# Side-chain replacements in a nanobody against a Bacillota transcriptional regulator

The target was the anaerobic benzoate catabolism transcriptional regulator from Bacillota.

Target sequence: MEKYANDLKKLGNNIRLHRERAGLSQEALGFKADLHRTYISQLELGQRNPSYTTLCKLANALNVSIYNLIGK

Starting nanobody, numbered sequentially along the chain: EVQLVESGGGLVQPGGSLRLSCAASGFTLRPDGIIGWVRRAPGKGEELVARIITFVGMTSYADSVKGRFTISADISKNTAYLQMNSLRVEDTAVYYCAKSERIFPFSVSDFDYWGQGTLVTVSS

The predicted pose of the binder on its target:
Amino acid sequence: MEKYANDLKKLGNNIRLHRERAGLSQEALGFKADLHRTYISQLELGQRNPSYTTLCKLANALNVSIYNLIGK
Amino acid sequence: EVQLVESGGGLVQPGGSLRLSCAASGFTLRPDGIIGWVRRAPGKGEELVARIITFVGMTSYADSVKGRFTISADISKNTAYLQMNSLRVEDTAVYYCAKSERIFPFSVSDFDYWGQGTLVTVSS
């Protein structure tokens, strides 16, 4: 099984992309998603493996579907 | 309450096939089907051999089983499967179905709920 698969890196890159497109700081996204800014930073760096519920909170805060955050 | 019940284990000759089933309750495989198959061979540790993330259709496999094993899910039956082909003696193990709360389980420690296991014996 692939360890530290590129999946977390891709997720982090997609979160950053959509956050920047929305004009949100990491702190502002954290406020909207009810997540700490540090957690957002760690997600964007691929250092955190979120739950499905956390992913839903992020997608809602970014006004995108979770499919926009997962994958390429 | 999340519950996972494995079935389909048994005795098979090398080169044979088996299909393991994992009946899930307490959650739905879509969208919350973050499922892995973990095996424990006699005298060895646990190995995550396959995983599926159903809502995006993503699967991955350990190198030891790539090309031989296929993980899948039947949403209507709320059941995950492990199709095991070209079985080898070294595939002998107790196979566990497991569910993760995390969307990318990469190791055994990423799984939160476990079935009781089903024994697969591959013997010539």
């Amino acid at each position: 099984m692939e360890k530290y698969a590129n999946d977390l890196k891709k997720l982090g890159n997609n979160i950053r992309l959509h956050r920047e497109r929305a004009g949100l700081s990491q702190e502002a996204l954290g406020f909207k998603a009810d997540l700490h800014r540090t957690y957002i930073s760690q997600l964007e760096l691929g250092q955190r493996n979120p739950s499905y519920t956390t992913l839903c909170k992020l997608a809602n805060a970014l006004n995108v579907s979770i499919y926009n955050l997962i994958g390429k | 309450e999340v519950q996972l019940v494995e079935s389909g284990g048994g005795l098979v000759q090398p080169g044979g096939s088996l299909r393991l089933s994992c009946a899930a309750s307490g959650f739905t495989l879509r969208p919350d089907g973050i499922i892995g198959w973990v095996r424990r061979a006699p005298g060895k540790g646990e190995e995550l051999v396959a995983r599926i993330i159903t809502f995006v259709g993503m699967t991955s496999y350990a190198d030891s089983v790539k090309g031989r094993f296929t993980i899948s899910a039947d949403i209507s039956k709320n059941t995950a499967y492990l199709q095991m082909n070209s079985l080898r003696v070294e595939d002998t193990a107790v196979y566990y179905c497991a569910k993760s709360e995390r969307i990318f389980p990469f190791s055994v420690s990423d799984f939160d709920y476990w079935g009781q296991g089903t024994l697969v014996t591959v013997s010539s």

All structures and effects on binding were predicted, not measured, and may be mistaken.

## The framework, CDR3 and CDR1

The first trial made the framework replacement Ala50Tyr, where alanine had only grazed target Met1. The variant was predicted to bind worse than the starting design, which remained the baseline. No reliable pose emerged, but a large ring may not have fitted in the space left by a methyl group.

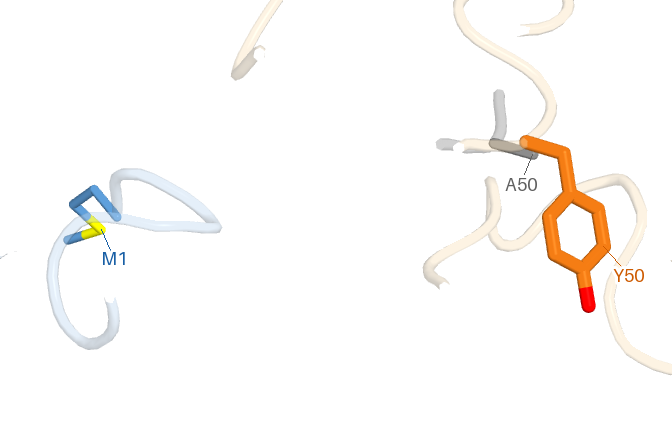
Ala50Tyr beside target Met1, with the old side chain in gray, the new one in orange and the target in blue. Each close-up shows one of several predicted models, with close polar atoms joined by dashes; only those that persist from model to model count as bonds in the text.

In CDR3, Phe104Asn replaced a ring that lay against target Asp7, Leu8, Leu11 and Ile70, on a residue whose backbone hydrogen-bonded to target Asn49. The modelled interface deteriorated sharply, and the binder could not be placed with confidence. A small polar amide was probably a poor match for this largely hydrophobic patch.

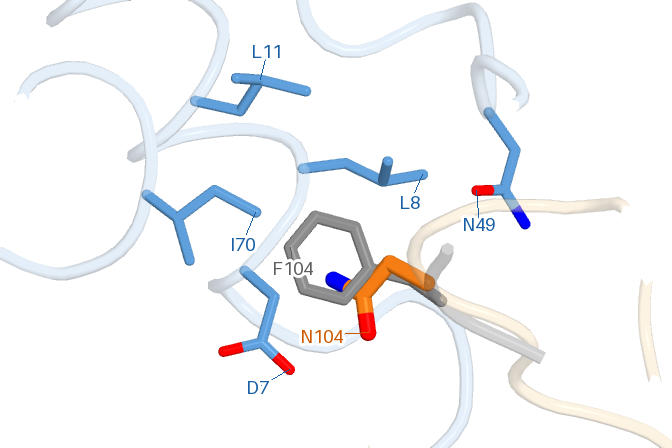
Phe104Asn, laid onto the baseline pose, with target Asp7, Leu8, Leu11, Asn49 and Ile70.

Arg102Thr changed a CDR3 residue that rested on target Asn49. This design was predicted to bind worse. Threonine only brushed target Asn49, Pro50 and Ser51. Either the reduced contact or the constraint that a β-branched side chain places on the loop could have been responsible.

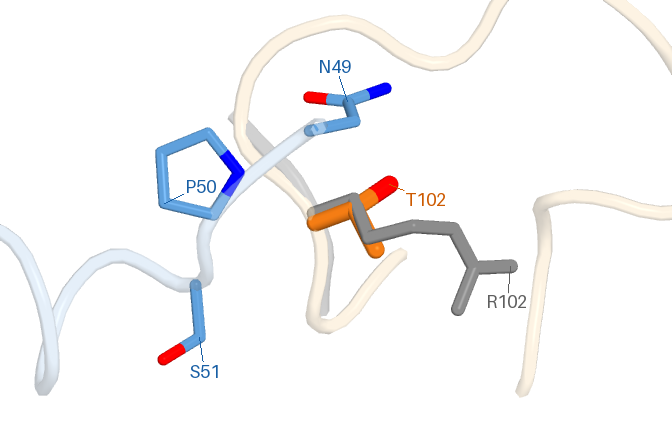
Arg102Thr beside target Asn49, Pro50 and Ser51.

In CDR1, Pro31Met replaced a proline that sat against target Tyr52. Predicted binding was about the same, and proline was retained. Met31 still met Tyr52 and added a backbone hydrogen bond to it, while binder Asp32 and Ile103 gained contacts nearby. Binder Phe104 lost target Ile70, however, so gains and losses may have cancelled.

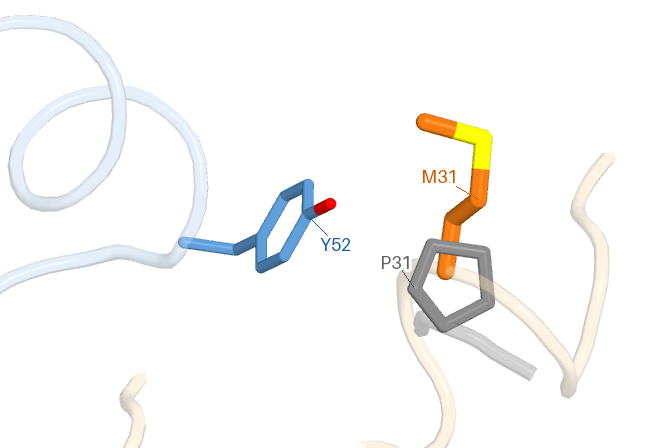
Pro31Met beside target Tyr52.

Arg102Lys/Phe104Met altered both the arginine on target Asn49 and the ring on the patch around target Leu8. The pair was predicted to bind far worse and yielded no dependable pose. Lysine preserved the charge, whereas methionine exchanged a flat ring for a flexible chain. Position 104 was thus the likelier cause, although the trial did not separate the two.

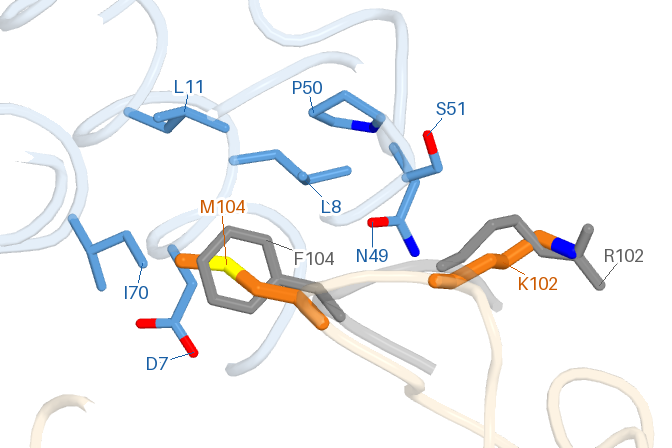
Arg102Lys/Phe104Met with target Asp7, Leu8, Leu11, Asn49, Pro50, Ser51 and Ile70.

Arg102Gly removed altogether the side chain that leaned on target Asn49. The modelled interface held about level, and the baseline kept arginine. Glycine made only glancing contacts, but neighbouring Ile103 gained a backbone hydrogen bond to target Asn49 and contact with target Ser51. Since the arginine side chain appeared dispensable, threonine's penalty more plausibly came from its branched shape.

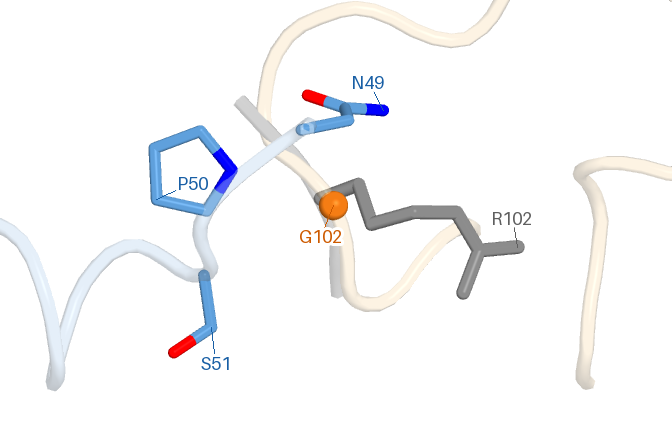
Arg102Gly beside target Asn49, Pro50 and Ser51.

## CDR2 and CDR3 around the target's N-terminal segment

Arg51Ser shortened a CDR2 residue that had lain against target Met1. The modelled interface improved, and this design became the baseline. Binder Ser51 hydrogen-bonded to target Tyr4, and binder Ile53 and Met58 settled against the same ring. Met58 also reached target Asp7, while binder Val56 lost target Tyr67. Removing the long, charged arginine probably made room for Tyr4 to lie against CDR2.

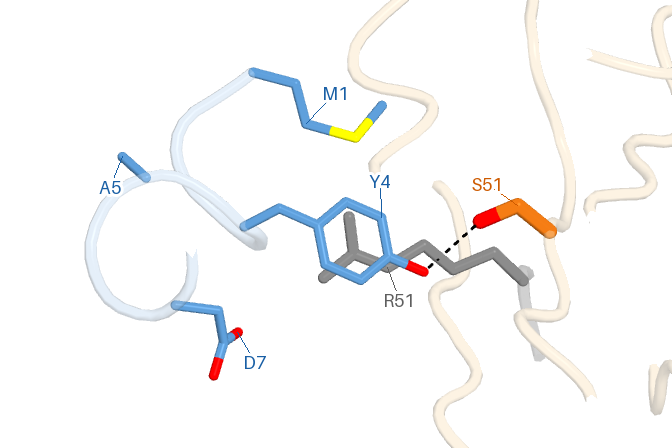
Arg51Ser with target Met1, Tyr4, Ala5 and Asp7.

Phe104Trp enlarged the ring that now contacted target Tyr4, Asp7, Leu8, Asn49 and Ile70. It was predicted to bind worse and was not kept. Tryptophan preserved those contacts and added target Leu11, but the surroundings shifted: binder Ser51 lost its hydrogen bond to Tyr4, and binder Ser60 moved from Tyr4 to a hydrogen bond with target Lys3. The contacts did not clearly explain the result, though the larger indole may have fitted less comfortably.

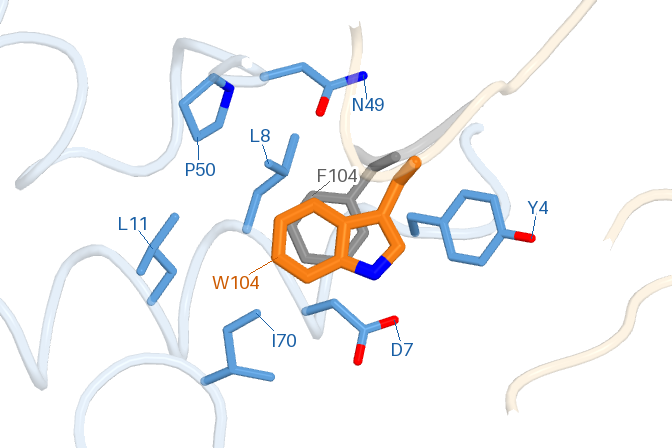
Phe104Trp among target Tyr4, Asp7, Leu8, Leu11, Asn49, Pro50 and Ile70.

Ile103Phe/Phe104Ala moved the aromatic ring one place along CDR3. Ile103 had touched target Pro50, Ser51 and Tyr52, with backbone hydrogen bonds to Asn49 and Pro50, while Phe104 covered the patch around target Leu8. A large deterioration of the modelled interface followed, with no trustworthy pose. A ring at 103 presumably could not fill the space vacated at 104, and it may have been disruptive itself.

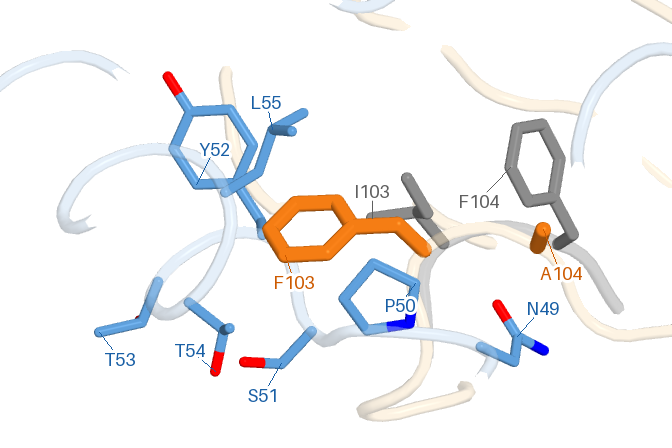
Ile103Phe/Phe104Ala, laid onto the baseline pose, with target Asn49 through Leu55.

Val56Leu/Phe106Trp enlarged a CDR2 residue touching target Ile70 and a CDR3 residue touching target Tyr4, Ala5 and Leu8. The variant was predicted to bind better, and both replacements were carried forward. Leu56 stayed on Ile70, while Trp106 lay along target Glu2, Lys3 and Tyr4 and hydrogen-bonded to Glu2. Binder Ser60 gained a hydrogen bond to Lys3, and binder Ser51 lost its bond to Tyr4, which was therefore apparently not essential. Greater surface coverage may have helped, but this trial alone credited neither replacement.

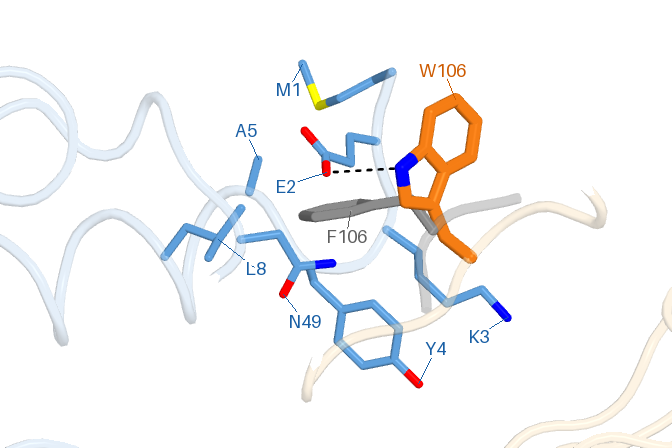
Phe106Trp with target Met1 through Ala5, Leu8 and Asn49.

Leu56Val/Trp106Tyr restored valine opposite target Ile70 and put a phenol in place of the indole on target Glu2, Lys3 and Tyr4. The modelled interface deteriorated greatly. Val56 touched target Tyr67 and Ile70, and Tyr106 touched Tyr4 and Leu8 without bonding to Glu2. Binder Ser51 regained its hydrogen bond to Tyr4, but binder Ile53 lost that ring. The smaller side chains may together have fitted less snugly.

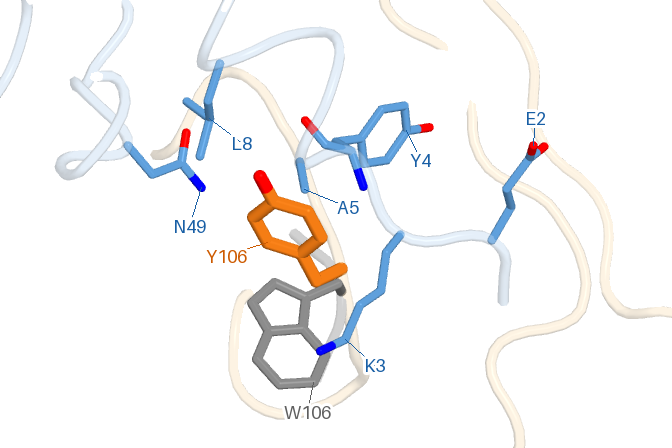
Trp106Tyr with target Glu2 through Ala5, Leu8 and Asn49.

## The target's helices and Asn49 loop

Phe104Ile placed a branched aliphatic side chain where the ring met target Tyr4, Asp7 and Leu8. The design was predicted to bind much worse, and its placement was uncertain. Hydrophobicity alone therefore seemed insufficient, and the site probably favored the reach and flat shape of phenylalanine.

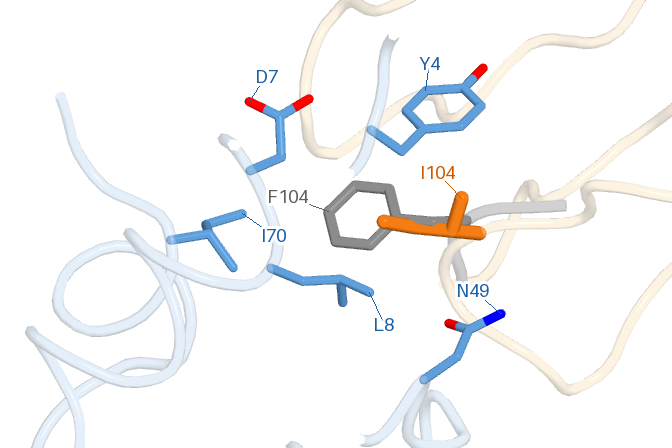
Phe104Ile among target Tyr4, Asp7, Leu8, Asn49 and Ile70.

The next trial was Phe55Val/Pro105Trp. In CDR2, Phe55 had nestled among target Tyr52, Leu55, Ile66 and Tyr67, with a backbone hydrogen bond to Tyr67. In CDR3, Pro105 had only skimmed target Tyr4 and Asn49. Predicted binding was far worse, and no convincing pose was found. Valine may have underfilled the hydrophobic cluster, or exchanging proline for a bulky residue may have distorted CDR3; the effects were not separated.

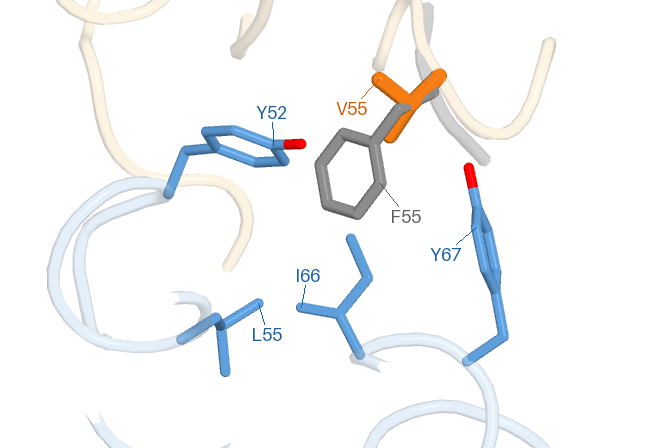
Phe55Val, laid onto the baseline pose, with target Tyr52, Leu55, Ile66 and Tyr67.

Leu56Val alone shortened the side chain on target Ile70. The modelled interface deteriorated, so leucine stayed. Valine still reached Ile70, but binder Phe55 lost its backbone hydrogen bond to target Tyr67, and a new backbone bond between binder Glu101 and target Tyr52 evidently did not compensate. Leucine's extra length probably seated CDR2 better. The larger loss with Leu56Val/Trp106Tyr suggested that tyrosine at 106 had carried its own cost.

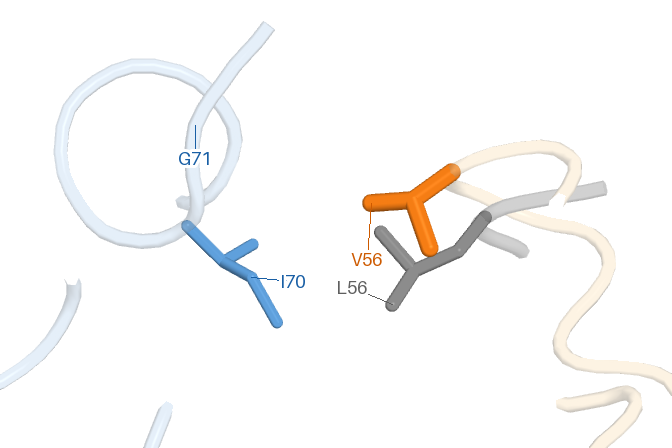
Leu56Val beside target Ile70 and Gly71.

Glu101Phe/Phe104Ser changed a CDR3 glutamate in faint contact with target Pro50, Ser51 and Tyr52, along with the ring on target Tyr4, Asp7 and Leu8. The combination was predicted to bind far worse and could not be positioned reliably. Loss of the ring at 104 would have been enough to explain this, so the effect of Phe101 remained unknown.

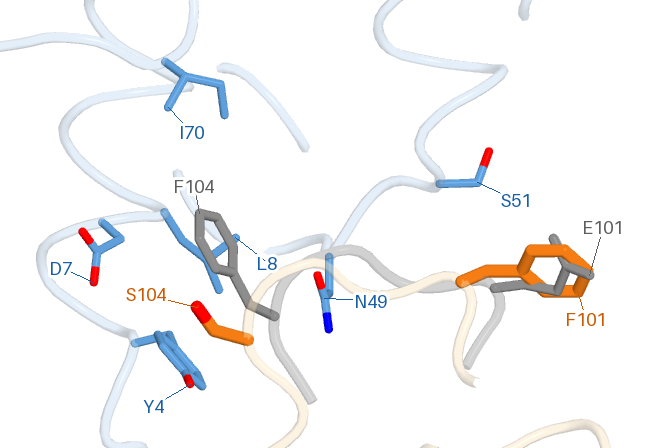
Glu101Phe/Phe104Ser, laid onto the baseline pose, with target Tyr4, Asp7, Leu8, Asn49, Ser51 and Ile70.

Asp110Leu replaced a charged CDR3 residue that had no consistent contact with the target. The modelled interface improved, and leucine joined the baseline. Leu110 itself only grazed target Asn49, but binder Ile103 gained a backbone hydrogen bond to that residue and Phe104 closed against it. Binder Pro105 settled on target Tyr4, while Trp106 gave up its packing against target Glu2 and Lys3. The benefit was probably indirect, arising from a better-seated loop.

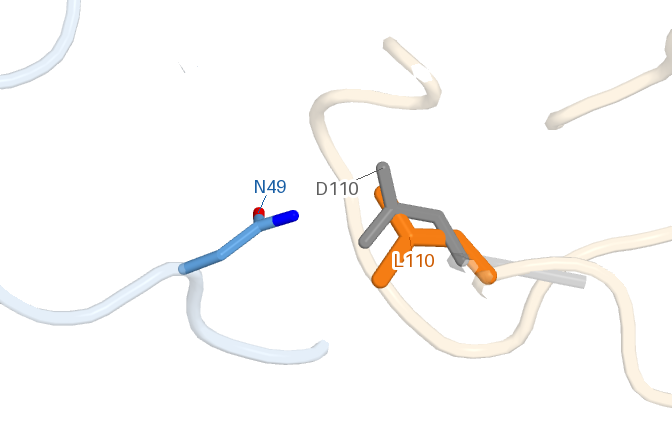
Asp110Leu beside target Asn49.

Ile103His/Trp106Ser made two hydrophobic CDR3 residues polar. Ile103 had contacted target Pro50, Ser51, Tyr52 and Leu55, and Trp106 had covered target Met1, Tyr4, Leu8 and Asn49. The variant was predicted to bind much worse, gave no credible pose and was discarded. Lost nonpolar packing was the likely reason, though neither replacement was tested alone.

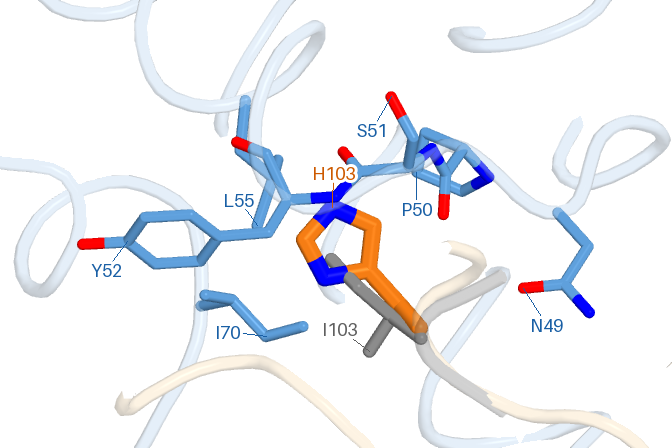
Ile103His, laid onto the baseline pose, with target Asn49 through Tyr52, Leu55 and Ile70.

## The whole interface

The best design overall carried Arg51Ser/Val56Leu/Phe106Trp/Asp110Leu. It was predicted to bind far better than the starting nanobody, and its interface was modelled with confidence.

Final sequence: EVQLVESGGGLVQPGGSLRLSCAASGFTLRPDGIIGWVRRAPGKGEELVASIITFLGMTSYADSVKGRFTISADISKNTAYLQMNSLRVEDTAVYYCAKSERIFPWSVSLFDYWGQGTLVTVSS

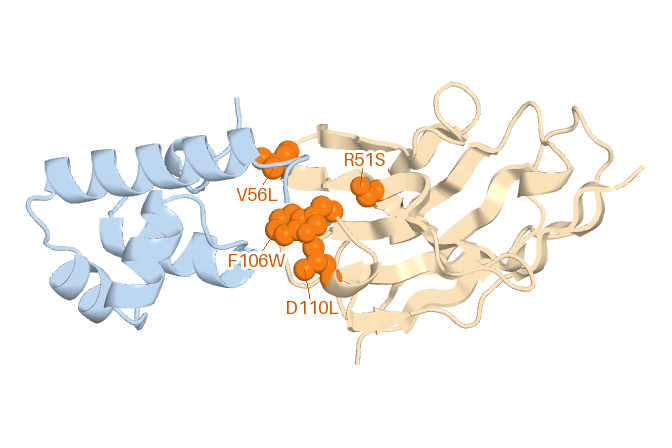
The final complex, with the target in pale blue, the binder in pale orange and the side chains that differ from the start as orange spheres.

The predictions favored a largely hydrophobic binding surface held in register by backbone hydrogen bonds. The clearest preference was for phenylalanine at binder position 104, against target Tyr4, Asp7, Leu8, Asn49 and Ile70. Beside it, aliphatic Ile103 packed along target Pro50 to Tyr52 and bonded through its backbone to Asn49 and Pro50, while a large aromatic, Trp106, covered the target's N-terminal segment. In CDR2, the ring of Phe55 occupied the cluster around target Leu55 and Tyr67, and leucine was preferred to valine at 56. The case for Phe55 and Ile103 rested on their contacts and on paired replacements only.

Around this core, the predictions favored a small serine over arginine at binder position 51, apparently leaving room for target Tyr4, and leucine over aspartate at 110. They tolerated methionine at 31 and glycine at 102. They argued against tyrosine at 50, threonine at 102, probably tyrosine at 106, polar residues at 103 and 106 together, and above all any of the tested departures from phenylalanine at 104.